# A nanobody against a Puniceispirillum DUF4258 protein

The target was a DUF4258 domain-containing protein from Puniceispirillum. Its site combined helices bearing aromatic and lysine side chains with neighboring loops and a short stretch of strand.

Target sequence: MTKPTALTPARATKMVWKLAANDLTTWIQRVHFKEQLAKRNLIVADVRYLLKFGYVYDDAEKSSQDGFWKYKVEGKTPNSHNRSLVVVIVPDFDTKMIKFITIFWKDEYPMRNPSGMLE

Starting nanobody: QVQLVESGGGLVQAGDSLRLSCAASGRTFKSLPVGWFRQALGKEREFVAVINPIVPTEYYTDSVKGRFTISRDNAKNTVYLQMNSLKPEDTAVYYCARDRDGDGPDLVNSGGVQYWGQGTQVTVSS

Folding the sequences together gives this model.
């Protein structure tokens, strides 16, 4: 049996909406993610909205965990003051879990050294 | 090229109920979130509520939670805002808006390529 392949952006968007709408989905939030959220004066409600209404545009990237993929979910939230947010997640659709990697403003990425931003 | 037509506004008294409708043309109605915004005289346009196109997920601004209900009827390409227990503070022009390119319904009143309706006035007298 081959390992699961990445979802296309359109399919990933729909699957993330479904995962976020499920109240039993487990959120795994580690120290780095919480620091990035606090640094930008964002709260969990912003992330919850983003997963429920945001979009995946980019192709997935491999996670360090074999058989899993990172997705960038993007969009604006009611509290984002017209700035787009990007959250990087590793979802597990079978077990209903979402691991949160990092979060940043979309307008930060084009102006930053790539080696220091998404790794 | 998408047209959004709001209807159902009017003059009502505090405590009354009113239902707004947002009829959309175009096929993207079913694939994107649709939301309601409002703008009171002298204020910025503010987010009220949004509904996801494929899952039963709604989101409301705090000041309307428990009083307003957003819903959709995909067969009619229409989104509704049921407003109960209206207060004078709810007085505003109500706009529906469709998300474009994943920007999501937001609090921005201008700029970008967003699809807004013409608005419907809701006036709540005490």
């Amino acid at each position: 049996m081959t390992k699961p392949t990445a979802l296309t952006p359109a399919r990933a968007t729909k699957m993330v909406w479904k995962l976020a709408a499920n109240d039993l989905t487990t959120w795994i939030q580690r120290v780095h993610f919480k620091e990035q959220l606090a640094k930008r004066n964002l709260i969990v409600a912003d992330v919850r909205y983003l997963l429920k209404f945001g979009y995946v545009y980019d192709d997935a990237e491999k996670s360090s965990q074999d058989g899993f993929w990172k997705y960038k979910v993007e969009g604006k939230t009611p509290n984002s003051h017209n700035r787009s947010l990007v959250v990087v997640i590793v979802p597990d659709f079978d077990t209903k879990m979402i691991k949160f990697i990092t979060i940043f403003w979309k307008d930060e990425y084009p102006m930053r050294n790539p080696s220091g931003m998404l790794e | 090229q998408v047209q959004l037509v709001e209807s159902g506004g009017g003059l009502v008294q505090a405590g009354d109920s009113l239902r707004l409708s947002c009829a959309a043309s175009g096929r993207t109605f079913k694939s994107l979130p649709v939301g309601w915004f409002r703008q009171a005289l002298g204020k910025e346009r503010e987010f009220v509520a949004v509904i996801n196109p494929i899952v039963p997920t709604e989101y409301y601004t705090d000041s309307v939670k428990g009083r307003f209900t957003i819903s959709r009827d995909n067969a009619k390409n229409t989104v509704y805002l049921q407003m109960n227990s209206l207060k004078p503070e709810d007085t505003a022009v109500y706009y529906c808006a469709r998300d474009r390119d994943g920007d999501g319904p937001d609090l921005v009143n201008s700029g970008g390529v967003q699809y807004w309706g013409q608005g419907t006035q809701v006036t709540v007298s005490s």

Every structure and binding outcome here came from prediction, and none from measurement. Numbering runs sequentially along each chain, without an antibody scheme. Each candidate was an edited copy of the template, the best binder so far, and was compared with it.

## The helical patch and the CDR3 edge

The first candidate was I54L/L107G. CDR2 Ile54 had rested against target Lys14 and Trp17, while CDR3 Leu107 had no stable partner. Predicted affinity decreased. The complex could not be modelled confidently, leaving the cause uncertain.

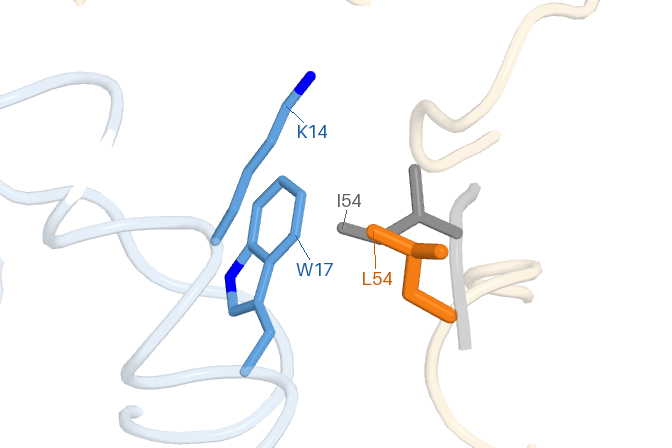
I54L beside target Lys14 and Trp17, with the old side chain gray, the new one orange and target residues blue. The close-ups each come from a single predicted structure, whose polar contacts are dashed; the text follows the consensus of the predictions, so the two can differ.

D106N removed a CDR3 charge that had formed a salt bridge with target Lys76. This was a predicted gain, and the candidate became the template. Asn106 only grazed target Tyr55, so its contacts did not explain the improvement, but the salt bridge appeared dispensable.

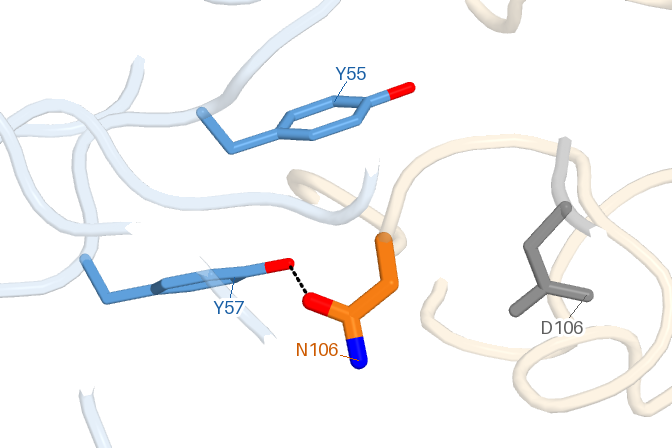
D106N with target Tyr55 and Tyr57, the old binder overlaid on the new pose.

In L32D/N52S, CDR1 Leu32 had brushed target Tyr55, while CDR2 Asn52 had lain against target Trp17 and Phe53 and hydrogen-bonded to the Lys52 backbone. A large predicted loss followed, with no reliable pose. Serine may have been too short for that bond, or aspartate unwelcome beside an aromatic ring.

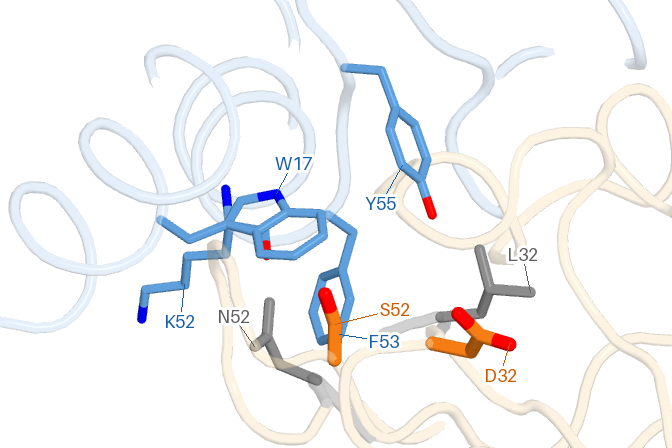
L32D/N52S overlaid on the earlier pose, with target Trp17, Lys52, Phe53 and Tyr55.

P105T replaced a CDR3 proline in light contact with target Tyr55 and Tyr57. It was predicted to be neutral and was not kept. Threonine merely skimmed target Tyr57 and Lys76, apparently trading one marginal fit for another.

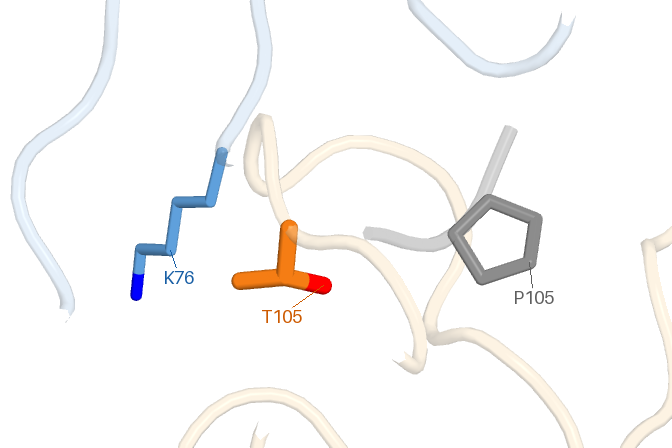
P105T near target Lys76, the old binder overlaid on the new pose.

## CDR3 along the target's Lys76 loop

L107I/G112A altered Leu107, by now lying against target Thr77 and Lys76, and Gly112, which grazed that lysine. The pair was predicted to be deleterious. Neither replacement held a stable contact; isoleucine's branching near the backbone or alanine's added methyl may have disturbed the loop.

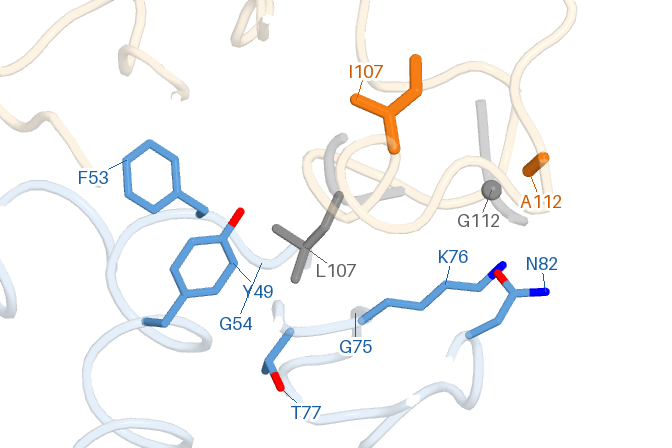
L107I/G112A with target residues including Lys76, Thr77 and Asn82.

N109H enlarged a binder residue that had just reached target Lys76 and Asn82. Predicted affinity was essentially unchanged, and the template stayed. Histidine leaned on target Lys76, His81 and Asn82 and hydrogen-bonded to the Thr77 backbone, but these extra contacts brought no evident advantage.

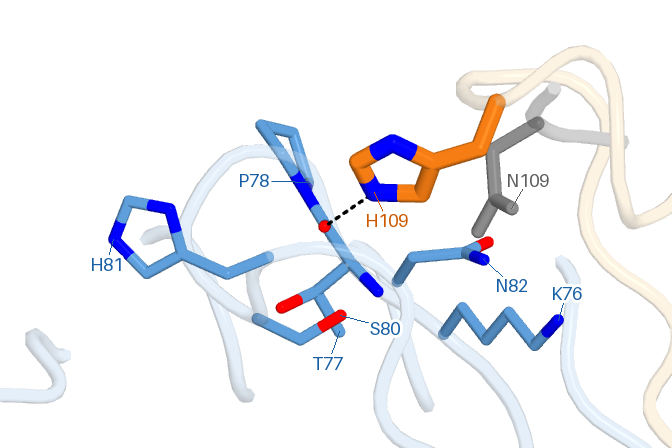
N109H beside target Lys76, Thr77, His81 and Asn82.

## CDR2 and its flanking contacts

L32Y/T57D changed Leu32, at the fringe of target Tyr55, and CDR2 Thr57, which sat against target Lys52 and Phe53. Predicted affinity increased, and both edits were carried forward. Tyr32 packed against target Tyr55, while Asp57 met target Ala21 and formed a salt bridge with Lys52. Either the aromatic contact or the charge pair could have helped.

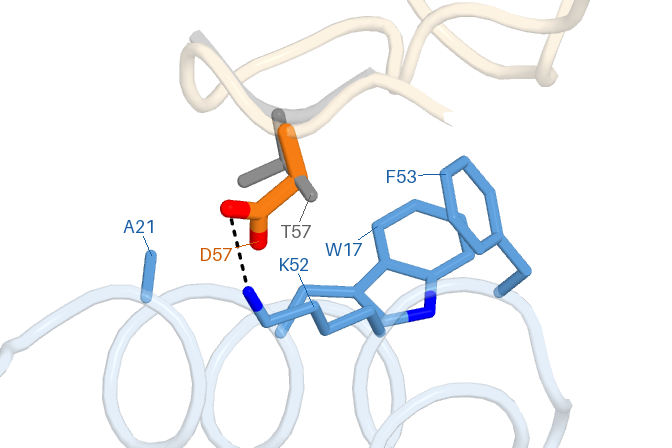
T57D with target Trp17, Ala21, Lys52 and Phe53.

Next came I51T/I54V/N109A. Binder Ile51 and Asn109 had lightly touched target Phe53 and Asn82, respectively, and Ile54 had spanned target Lys14, Trp17 and Lys18. The result was a predicted loss. Thr51 remained peripheral and Ala109 settled against target Asn82, but the shorter Val54 no longer reached target Lys14. Reduced hydrophobic coverage was one possible cause among these edits.

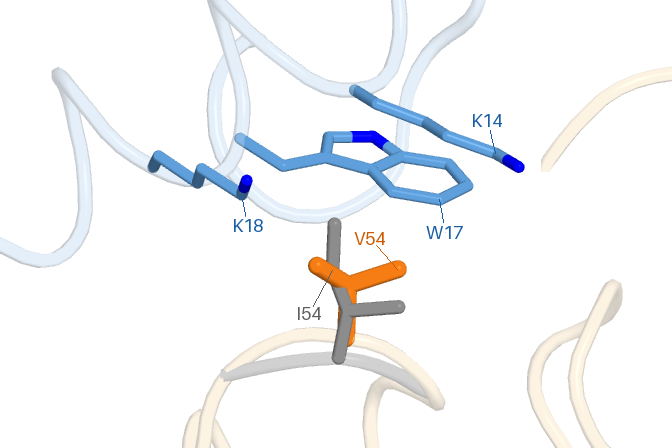
I54V facing target Lys14, Trp17 and Lys18.

D57S/V108L removed the aspartate paired with target Lys52 and lengthened CDR3 Val108, which lay against target Tyr49, Thr77 and Pro78. Predicted to be beneficial, this became the template. Ser57 still touched target Lys52, Leu108 kept valine's partners, and binder Asn109 gained a hydrogen bond to target Asn82. Leucine perhaps filled its niche better, though the serine could also have contributed.

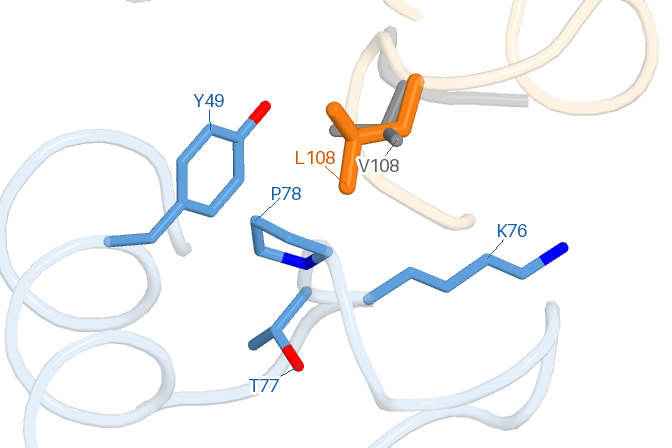
V108L among target Tyr49, Lys76, Thr77 and Pro78.

I54L/S57D revisited Ile54, on target Lys14, Trp17 and Lys18, and Ser57, on target Lys52. Predicted affinity decreased sharply. Leucine kept those partners and the salt bridge returned, but the pose shifted: binder Pro33, Pro53 and Val55 lost their packing on target Phe53, Trp17 and Lys18, respectively. That wider disruption probably outweighed the charge pair.

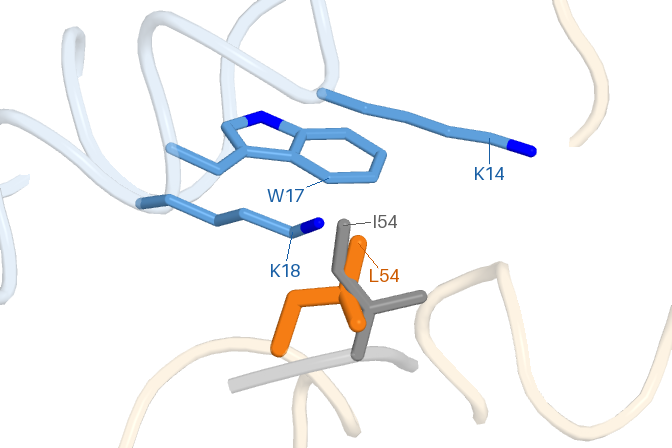
I54L alongside target Lys14, Trp17 and Lys18.

## The aromatic center and its margins

Y59D removed a CDR2 ring that had covered target Tyr49, Phe53 and Pro78. It was predicted to be deleterious. Aspartate retained the aromatic neighbors but lost target Pro78, and several CDR3 contacts disappeared. A small charged group was probably a poor match for this largely nonpolar surface.

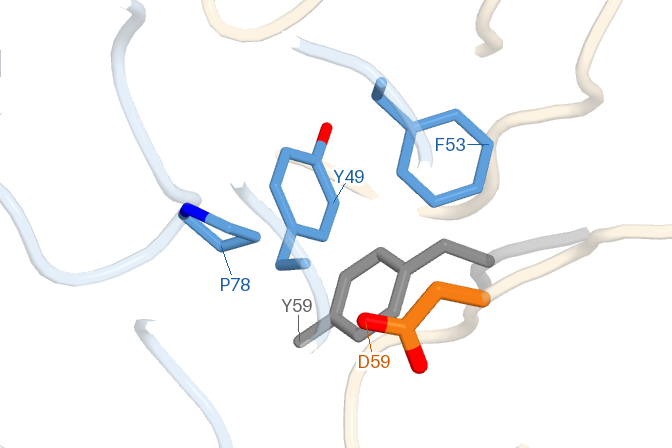
Y59D with target Tyr49, Phe53 and Pro78.

P105T was tried again, with Pro105 now resting on target Lys76. The prediction was neutral, so proline remained. Threonine contacted target Tyr49, Phe53, Gly75 and Lys76 and hydrogen-bonded to that lysine's backbone. However, binder Tyr32 and Asp99 lost interactions with target Tyr55, which may have cancelled the benefit.

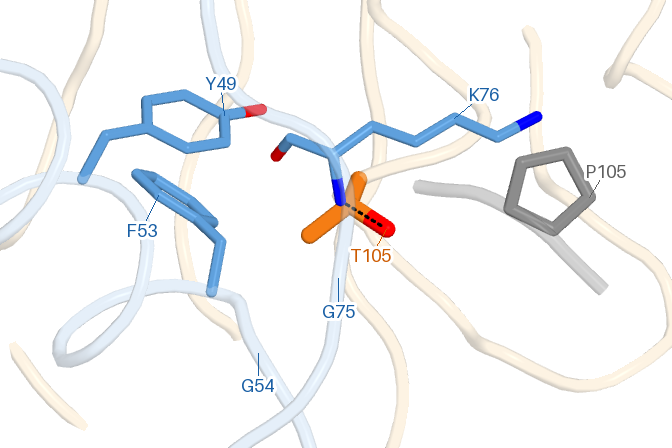
P105T with target Tyr49, Phe53, Gly75 and Lys76, the old binder overlaid on the new pose.

P33L/P105T exchanged the prolines lying against target Trp17 and Phe53 (CDR1) and target Lys76 (CDR3). Predicted affinity held about level, and neither edit was kept. Leu33 contacted target Phe53 and Tyr55, Thr105 only brushed target Lys76, and binder Tyr32 lost its packing. The hydrophobic contact seemed to have been redistributed with little net effect.

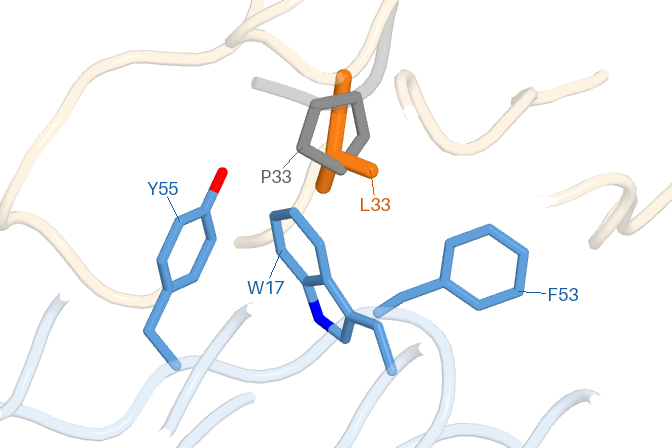
P33L near target Trp17, Phe53 and Tyr55.

I54V/S57D shortened the isoleucine covering target Lys14, Trp17 and Lys18 and charged the serine beside target Lys52. This gave a predicted loss. Valine kept those neighbors and aspartate restored the salt bridge, but binder Asn106 lost its contact with target Tyr49 and its bond to the Lys76 backbone. Asp57 had now featured in both gain and losses, suggesting that its salt bridge was no dependable advantage.

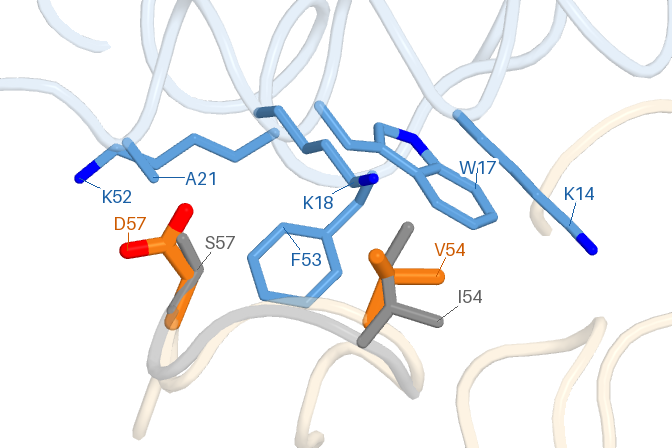
I54V/S57D with target Lys14, Trp17, Lys18, Ala21, Lys52 and Phe53.

## The target's Asn82 rim and the core beside it

P105T/N109H/G111E combined edits in CDR3. Pro105 had rested on target Lys76, Asn109 had hydrogen-bonded to target Asn82, and Gly111 had no consistent partner. The combination was a predicted gain and became the template. Thr105 grazed target Lys76, while His109 packed against target Asn82 and Glu111 just reached it. These modest contacts offered little explanation. The first two edits had been neutral in earlier templates, but G111E was never tested alone, so the credit remained shared.

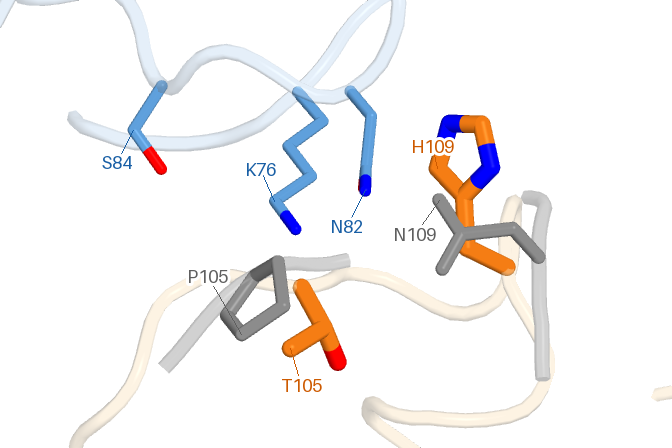
P105T/N109H with target Lys76, Asn82 and Ser84.

N106D restored the starting residue. Asn106 was by now nestled against target Tyr49, Phe53, Gly75 and Lys76, with hydrogen bonds from its backbone to that tyrosine and to the lysine's backbone. Predicted affinity decreased. Aspartate regained the salt bridge but contacted only target Lys76. Together with D106N, this suggested that a neutral amide, which can donate hydrogen bonds and is cheaper to bury, suited the position better.

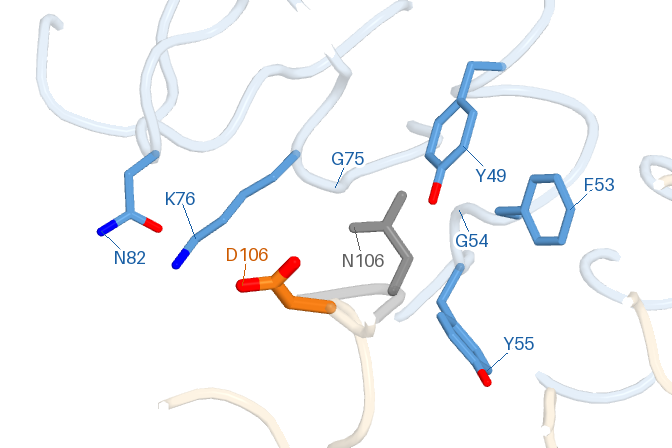
N106D among target Tyr49, Phe53, Gly75 and Lys76.

Y32F/L108F took the hydroxyl from Tyr32, on target Tyr55, and enlarged Leu108, on target Tyr49, Thr77 and Pro78. The predicted loss was large. Phe32 kept only a glancing contact, and Phe108 left target Tyr49 for Phe53 and Lys76 while retaining Thr77 and Pro78. Looser CDR1 packing, an oversized ring at 108, or both could have been responsible.

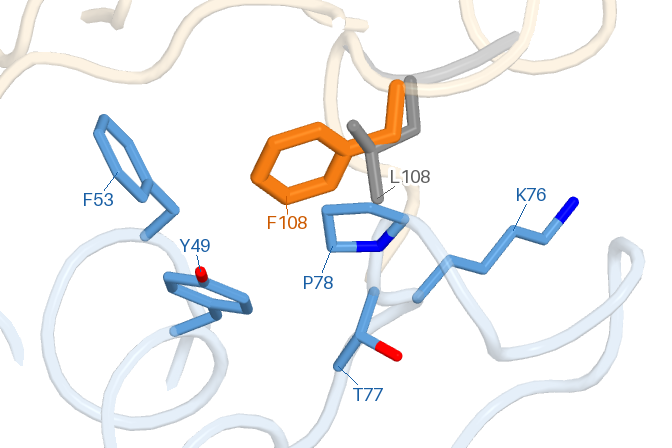
L108F with target Tyr49, Phe53, Lys76, Thr77 and Pro78.

I54L, on its own, reshaped the side chain spanning target Lys14, Trp17 and Lys18. It was predicted to be neutral, and isoleucine stayed. Leucine lost target Lys18 and the pose shifted, with binder Gly102 and Asp103 replacing Asp99 at target Tyr55. Leucine's tolerance here suggested that the earlier I54L losses depended on the accompanying edits or the template.

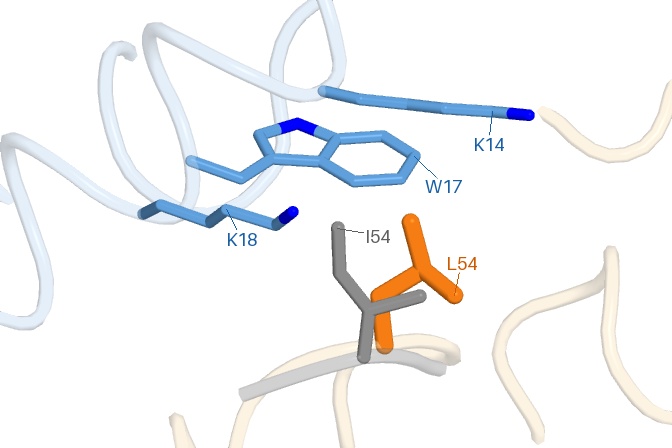
I54L next to target Lys14, Trp17 and Lys18.

## What the target wants from a binder

The best design was the P105T/N109H/G111E candidate, carrying L32Y/T57S/P105T/D106N/V108L/N109H/G111E relative to the start. It showed a large predicted gain overall and a confidently modelled interface.

Final nanobody: QVQLVESGGGLVQAGDSLRLSCAASGRTFKSYPVGWFRQALGKEREFVAVINPIVPSEYYTDSVKGRFTISRDNAKNTVYLQMNSLKPEDTAVYYCARDRDGDGTNLLHSEGVQYWGQGTQVTVSS

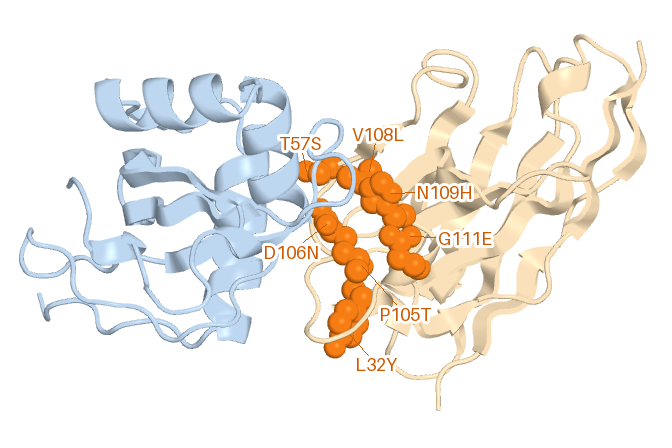
The final complex, target pale blue and binder pale orange, with side chains that differ from the start as orange spheres.

The predictions favored nonpolar coverage of the target's helices. Binder Pro33, Pro53, Ile54 and Val55 gathered around target Trp17, with Asn52 bonded to the target's Lys52 backbone. Binder Val50 and Tyr59 covered target Tyr49 and Phe53. The clearest single-edit preferences were for tyrosine over aspartate at 59 and asparagine over aspartate at 106.

With less certainty, since these edits came in combinations, the predictions favored tyrosine at 32 against target Tyr55, a small neutral serine at 57, and leucine at 108 against target Tyr49, Thr77 and Pro78. Position 105 tolerated proline or threonine, and 109 asparagine or histidine.

The combinations most to avoid were L32D/N52S, I54L/S57D and Y32F/L108F. Despite the target's lysines, adding acidic partners for them was unreliable: the predictions generally favored close packing and backbone hydrogen bonds over those salt bridges.